A nanobody against a Saprospiraceae 2Fe-2S domain

The binder covered a patch of strands and neighboring loops on a 2Fe-2S iron-sulfur cluster binding domain-containing protein from a Saprospiraceae bacterium. The strands offered aromatic and aliphatic side chains among charged ones, while the loops were largely polar. All structures and binding outcomes here came from computer prediction, and none was measured.

Target sequence: MEWLTVYIRDKNQIDHAIQIPNEASYSLMELLKASELPILGTCGGMALCASCHIYVHSENILPGMKDAEELLLDSLVNSQTNSRLSCQIPVGDYLDQLIIEIADQ

Starting nanobody: QVQLVESGGGLVQAGGSLRLSCAASGIIVSDRVMAWYRQDPGKQRALVARIISDDGTKYDDSVKGRFTISRDNAKNTVHLQMNSLKPEDTAVYYCNAREMFEREGYWGQGTQVTVSS

Co-folded model of the target and the binder:
């Protein structure tokens, strides 16, 4: 099993380095939630919602946004050019050494 | 004042090696995300390699296995060892230093690497 390292600033402005398994059946949000850190809002990852909103601070090339993700992010007042919804990002090799910040809701 | 000074660029034949150095002042390299970027004419700067810690390195796929980023904390310097150079590696290489969760940082002035066939 291959492990990936992700660097995270959580909602409380605390920085973490976590290890996640490289399992393509999961989304990034699901593995962040499984890390037991206080890093996610109320979204269970089943539907698009703002609680899985993150800022990507690193150069990783992630899978492109689908129209629904883009529309939701466009509706958020705190959305930025580096915004993604973590529930919409499948786990894959491209996540290794990713640097993200949990967006405040 | 933060200053990043690159050196070690030049002309080299394909298959050769170069070692780029970035001497930093006004920051401590072990406290920053340090990186090397390249710029081709008319394009945006692209990441070549970055280092957060000895185990926290990332490389562009095209250089993986050929280039190694490292830092010398005692000399406050970051290096890029460039082996098995190809003509496609020809570019201006820039040293970059930033905070992990900041988009902006400090840039050096760049050093030219030219690889002839």

Residues are numbered sequentially along each chain, not by an antibody scheme. At the start, the binder's framework Leu47 and CDR2 residues Arg50 and Lys58 gathered around target Glu59. Its Ile52 (CDR2) and Met100 (CDR3) lay against target Tyr7 and Ile99, while Arg98 and Phe101 (both CDR3) reached target His57. Every swap below was made in the binder, and each step was built on and compared with the running best.

1. Arg50Thr/Gly56Arg changed two CDR2 residues. Arg50 had formed a salt bridge with target Glu59 and a hydrogen bond to the target's Gln97 backbone, whereas Gly56 only grazed target Tyr7 and Gln97. The variant was predicted to bind far more weakly, and no reliable binding mode emerged. Threonine is short and uncharged, so losing the salt bridge was a plausible cause, though the swaps were not tested separately.

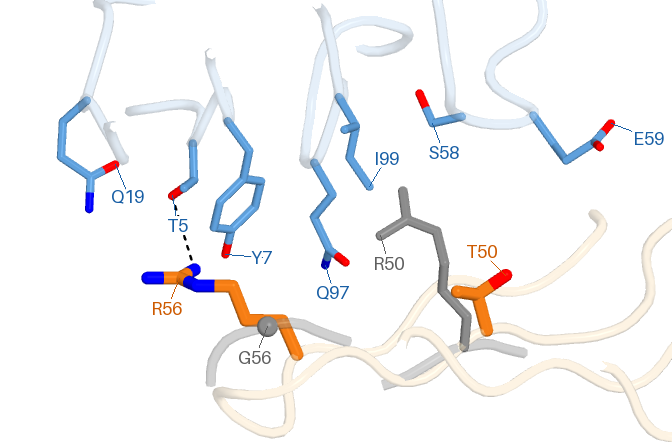
Arg50Thr and Gly56Arg near target Tyr7, Glu59 and Gln97, with old side chains gray, new ones orange and target residues blue. These views use one predicted model apiece and draw its polar contacts as dashes; the text goes by what most predictions agree on, which may be fewer bonds.

2. Arg50Tyr/Lys58Tyr put aromatic rings in place of two basic residues. Beside Arg50 and its salt bridge, Lys58 had rested against target Glu59, Asn60 and Gln97. Predicted binding was much weaker, and the nanobody could not be placed with confidence. Removing both positive charges probably left the acidic Glu59 without a suitable partner.

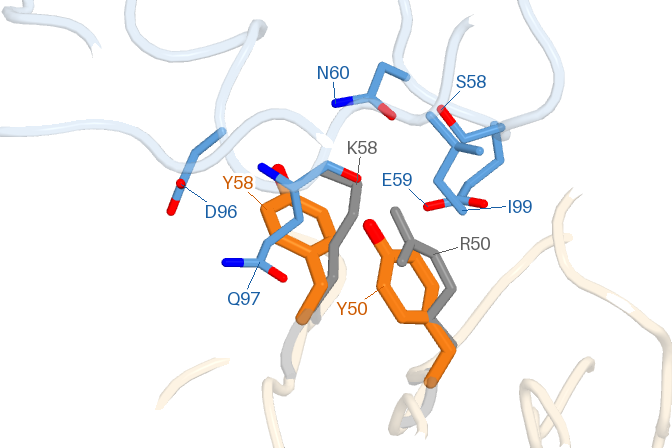
Arg50Tyr and Lys58Tyr, overlaid on the earlier pose, near target Glu59, Asn60 and Gln97.

3. Val33Leu/Thr57Ile altered CDR1 and CDR2. Val33 had no consistent target contact, and Thr57 just brushed target Gln97. This design was predicted to bind more tightly and became the running best. Leu33 lightly touched target Ile99, Ile57 still brushed Gln97, and binder Ile52 stopped packing on Ile99. These small shifts did not explain the gain.

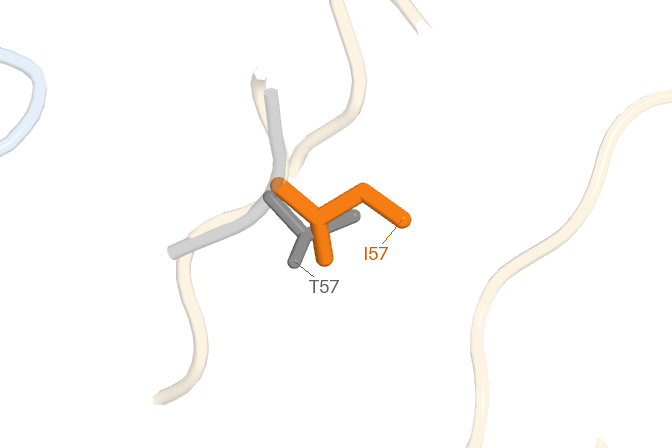
Thr57Ile, with no target residue close enough to be drawn.

4. Ile52Leu/Ile57Leu exchanged two CDR2 isoleucines for their isomer. Ile52 had packed on target Tyr7, and Ile57 had skimmed target Gln97. The pair was predicted to bind more weakly. Both leucines kept those contacts, but binder Arg50 lost its salt bridge to target Glu59, and Lys58 no longer packed there. Framework Tyr37 hydrogen-bonded to Glu59 instead, apparently a poor substitute for a charged partner.

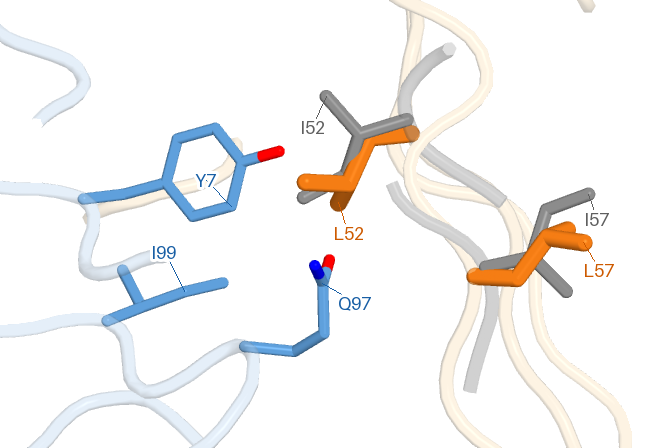
Ile52Leu and Ile57Leu near target Tyr7, Gln97 and Ile99.

5. Asp55Tyr/Met100Tyr added a ring each to CDR2 and CDR3. Asp55 had made only glancing contact with target Gln97, while Met100 lay across target Tyr7 and Ile99. The model predicted far weaker binding and gave no dependable pose. A rigid ring may not have fitted where flexible methionine did, although Tyr55 could also have been responsible.

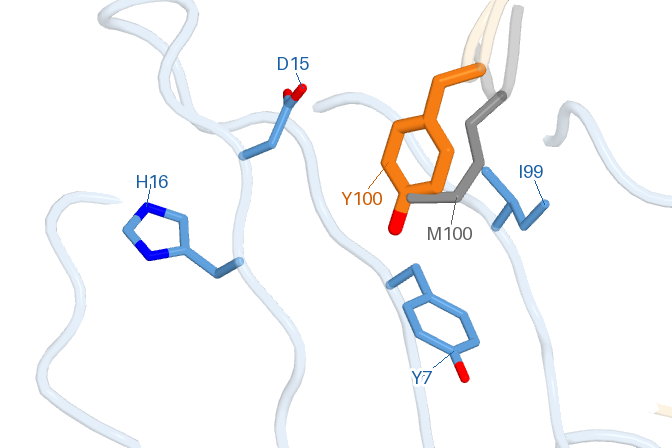
Met100Tyr near target Tyr7, Asp15 and Ile99.

6. Lys58Arg/Phe101Tyr made two conservative swaps. Lys58 had packed on target Glu59 and Gln97, and Phe101 had nestled among target Tyr7, Ile8, Arg9, Asp15, His57, Ile99 and Ile100. The variant was predicted to bind about as tightly, so the running best stood. Arg58 formed a salt bridge with Glu59 and a hydrogen bond to the target's Asp96 backbone. Tyr101 hydrogen-bonded to the Ile8 backbone but lost the Tyr7 contact and a backbone hydrogen bond to His57. Gains and losses may have canceled.

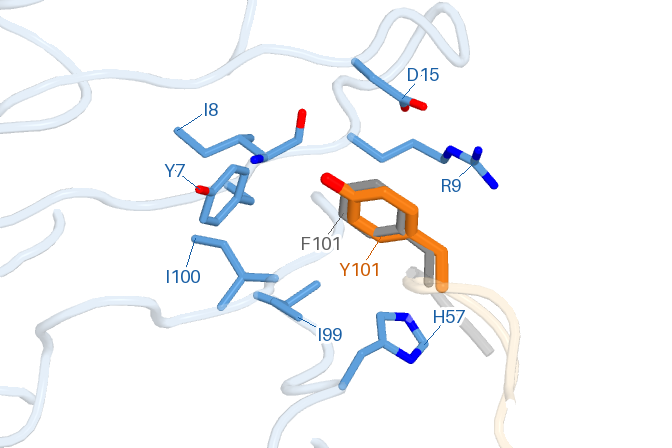
Phe101Tyr among target Ile8, Arg9, Asp15, His57 and Ile100.

7. Ile52Thr/Asp55Gly shrank two CDR2 residues. Ile52 had leaned on target Tyr7, and Asp55 had sat at the fringe of target Gln97. Tighter binding was predicted, and both swaps were carried forward. Thr52 kept the packing and added a hydrogen bond to Tyr7, Gly55 made no steady contact, and binder Lys58 gained a salt bridge with target Glu59. Threonine's methyl and hydroxyl groups suit a tyrosine neighbor, but glycine may also have helped by letting the loop turn more easily.

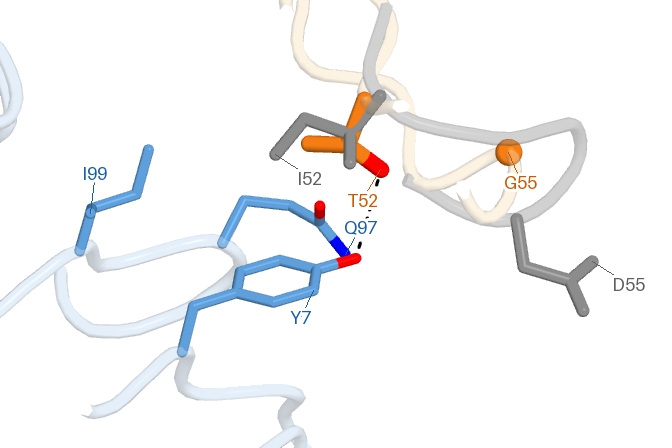
Ile52Thr and Asp55Gly near target Tyr7, Gln97 and Ile99.

8. Arg50Asn/Arg98Leu replaced two arginines. Arg50 had paired with target Glu59, and Arg98 had hydrogen-bonded to the target's His57 backbone. The result was predicted to bind much more weakly, with no trustworthy placement. Asparagine cannot form a salt bridge and leucine's side chain cannot donate a hydrogen bond, so either loss could have mattered.

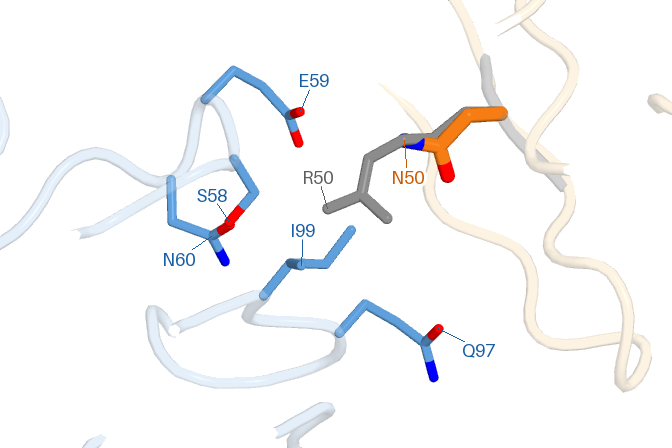
Arg50Asn, overlaid on the earlier pose, near target Ser58, Glu59 and Gln97.

9. Thr52Val/Gly56Arg changed CDR2 around target Tyr7, to which Thr52 had hydrogen-bonded and which Gly56 had grazed. Predicted binding was about the same, and neither swap was kept. Val52 packed on Tyr7 without the hydrogen bond, and Arg56 reached target Thr5. Binder Ile57 gained a backbone hydrogen bond to target Gln97, and binder Arg103 engaged target Thr81 and Asn82, perhaps offsetting the loss. Arg56 being tolerated here pointed to Arg50Thr as the likelier problem in step 1.

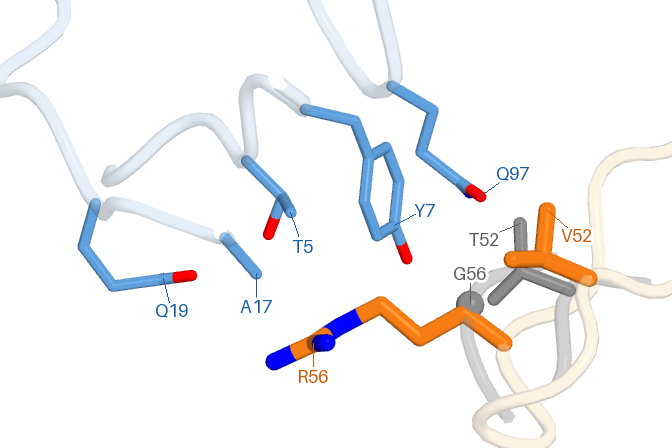
Thr52Val and Gly56Arg near target Thr5, Tyr7 and Gln97.

10. Gly56Asn/Met100Val touched both CDR2 and CDR3. Gly56 had been at the edge of target Tyr7 and Gln97, and Met100 had packed on target Tyr7 and Ile99. Binding was predicted to be far weaker, and the pose was uncertain. Since position 56 had accepted arginine, suspicion fell on valine, which is branched and lacks methionine's reach.

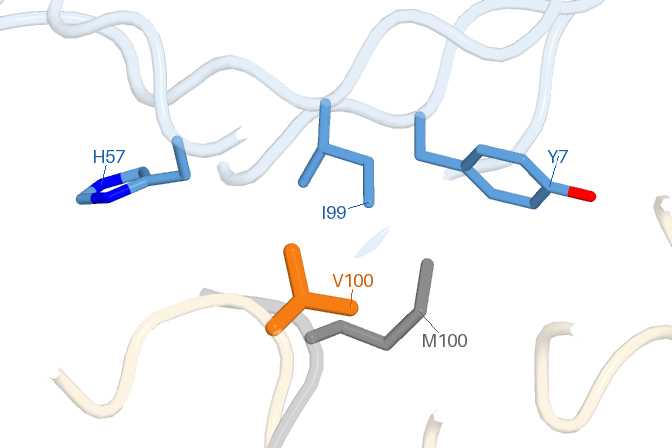
Met100Val, overlaid on the earlier pose, near target Tyr7, His57 and Ile99.

11. Leu33Asp/Phe101Tyr added an acid to CDR1 and a hydroxyl to CDR3. Leu33 had lightly touched target Ile99, while Phe101 filled the site between the target's strands and His57. This variant was predicted to bind much more weakly and found no convincing pose. Tyr101 had been tolerated in step 6, so a charge beside hydrophobic Ile99 was the more probable cause.

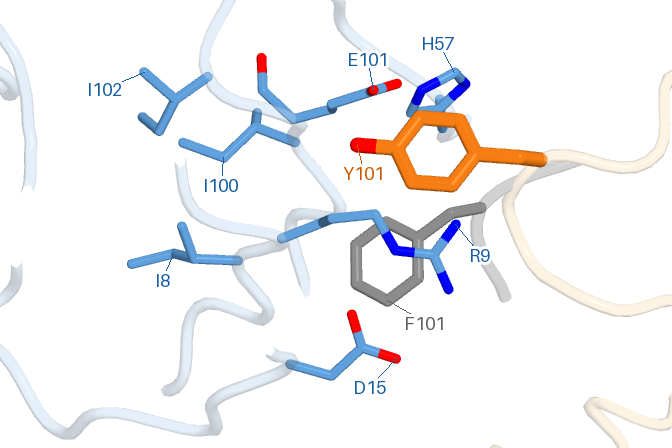
Phe101Tyr, overlaid on the earlier pose, near target Ile8, Arg9, Asp15 and His57.

12. Met100Ile/Phe101Leu changed adjacent CDR3 residues, which together had covered target Tyr7, Ile99 and the site around His57. The prediction was for far weaker binding, without a well-defined complex. Both new side chains were still hydrophobic, suggesting that length and shape mattered as well as greasiness.

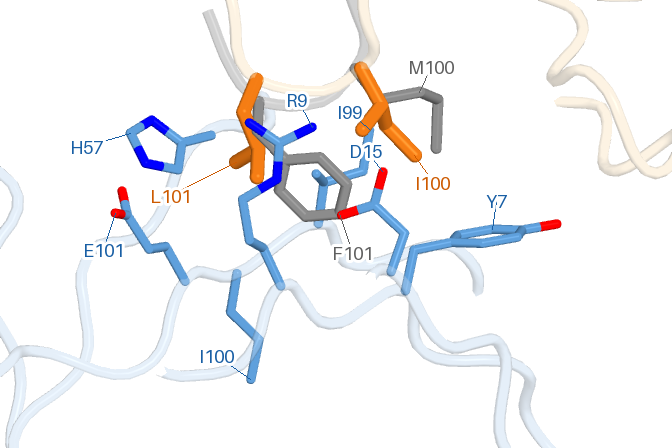
Met100Ile and Phe101Leu near target Tyr7, Arg9, His57 and Ile99.

13. Arg50Asn/Arg103His replaced one arginine in CDR2 and another in CDR3. Arg50 had held target Glu59, whereas Arg103 only skirted target Val56, His57 and Asn82. Much weaker binding was predicted, and no pose could be trusted. Arg50Asn was shared with step 8, making the lost salt bridge the simplest explanation.

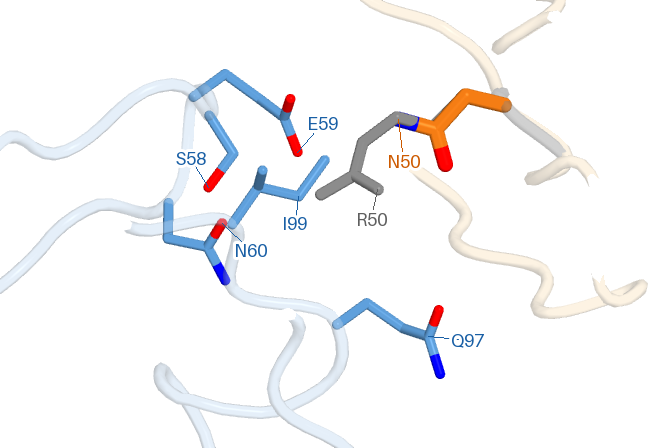
Arg50Asn, overlaid on the earlier pose, near target Glu59, Asn60 and Gln97.

14. Arg98Val/Phe101Trp altered two CDR3 residues that met target His57. Arg98 had bonded to its backbone, and Phe101 had packed against it and the nearby strands. The design was predicted to bind far more weakly, leaving its position unresolved. Valine could not supply that hydrogen bond, and tryptophan may have been too bulky.

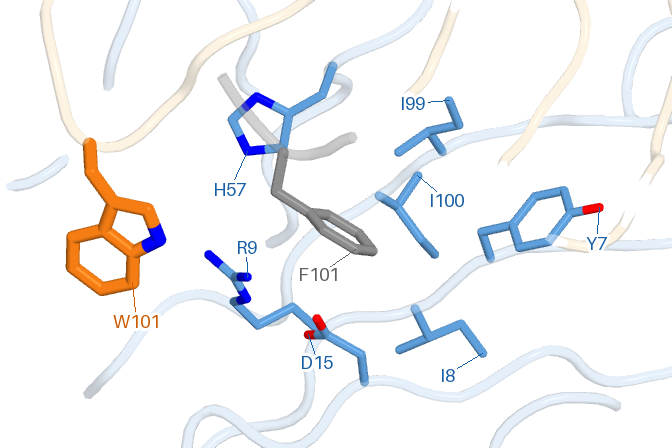
Phe101Trp among target Tyr7, Arg9, Asp15, His57 and Ile100.

15. Asp31Glu/Ser53Pro changed a CDR1 and a CDR2 residue, neither in steady contact with the target. The variant was predicted to bind more tightly and took over as the running best. The new residues made no steady contact either, so contacts offered no explanation. Proline might have stiffened CDR2 in a useful shape, but its effect was not isolated.

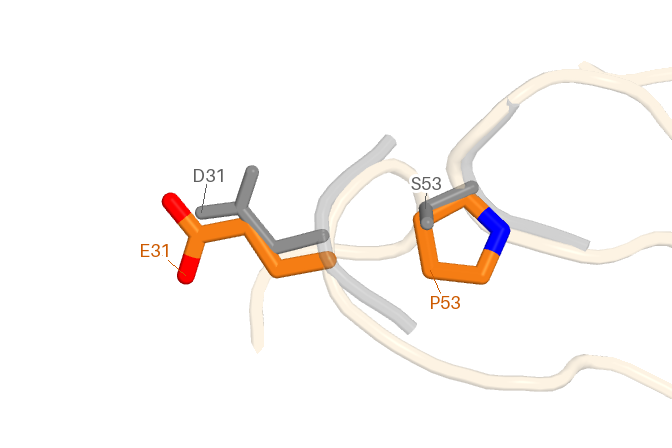
Asp31Glu and Ser53Pro, with no target residue close enough to be drawn.

16. Arg98Tyr/Arg103Ala replaced two CDR3 arginines. Arg98 had hydrogen-bonded to the target's His57 backbone, and Arg103 to target Gln80. Predicted binding fell sharply, and no credible pose remained. Losing these long hydrogen-bond donors probably loosened CDR3's hold on the target's loops.

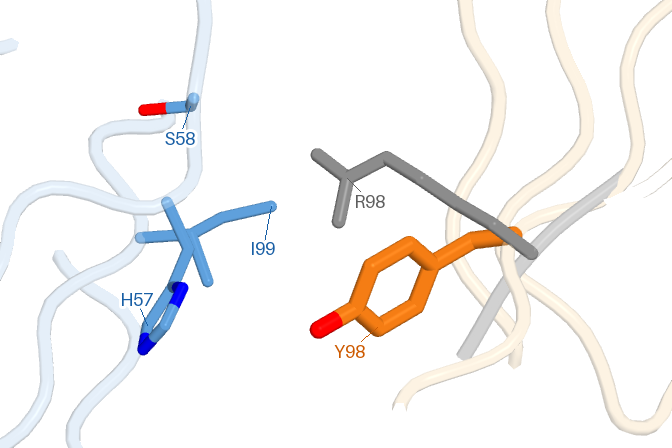
Arg98Tyr, overlaid on the earlier pose, near target His57, Ser58 and Ile99.

The overall best design came from step 15 and carried Asp31Glu/Val33Leu/Ile52Thr/Ser53Pro/Asp55Gly/Thr57Ile. It was predicted to bind far more tightly than the starting nanobody, with moderate confidence in the modelled interface.

Final nanobody: QVQLVESGGGLVQAGGSLRLSCAASGIIVSERLMAWYRQDPGKQRALVARITPDGGIKYDDSVKGRFTISRDNAKNTVHLQMNSLKPEDTAVYYCNAREMFEREGYWGQGTQVTVSS

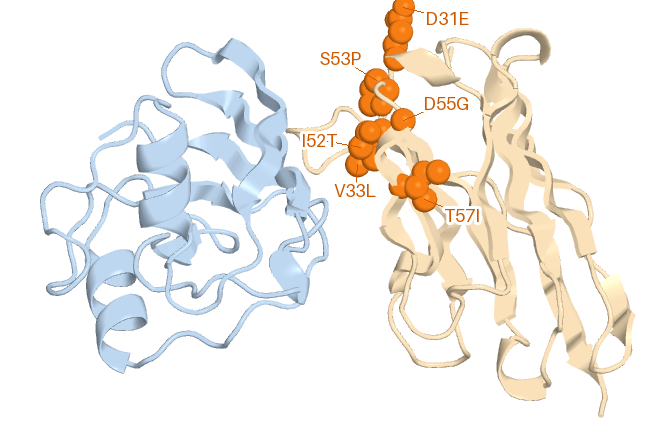
The final complex, with the target pale blue, the binder pale orange and side chains that differ from the start as orange spheres.

For this target, the predictions favor positive charge around its Glu59, supplied by binder Arg50 and a lysine or arginine at 58, with Leu47 packed alongside. On the strands, they favor a long, flexible Met100 over target Tyr7 and Ile99, and phenylalanine at binder position 101, where tyrosine was tolerated in one pairing. Target Tyr7 accepted hydrogen bonds from binder Thr52 and Asp54 in the final model, although valine at 52 also served alongside Arg56. Binder Arg98 and Arg103 tied CDR3 to the target's His57 backbone and Gln80.

The predictions argue against replacing binder Arg50, Arg98 or Met100, against leucine or tryptophan at 101, and against an acid at 33. All swaps came in pairs, so these assignments remain inferences. The predicted gains came from changing CDR1 and CDR2 residues at or beyond the rim of the interface while leaving its main charged and hydrophobic anchors in place.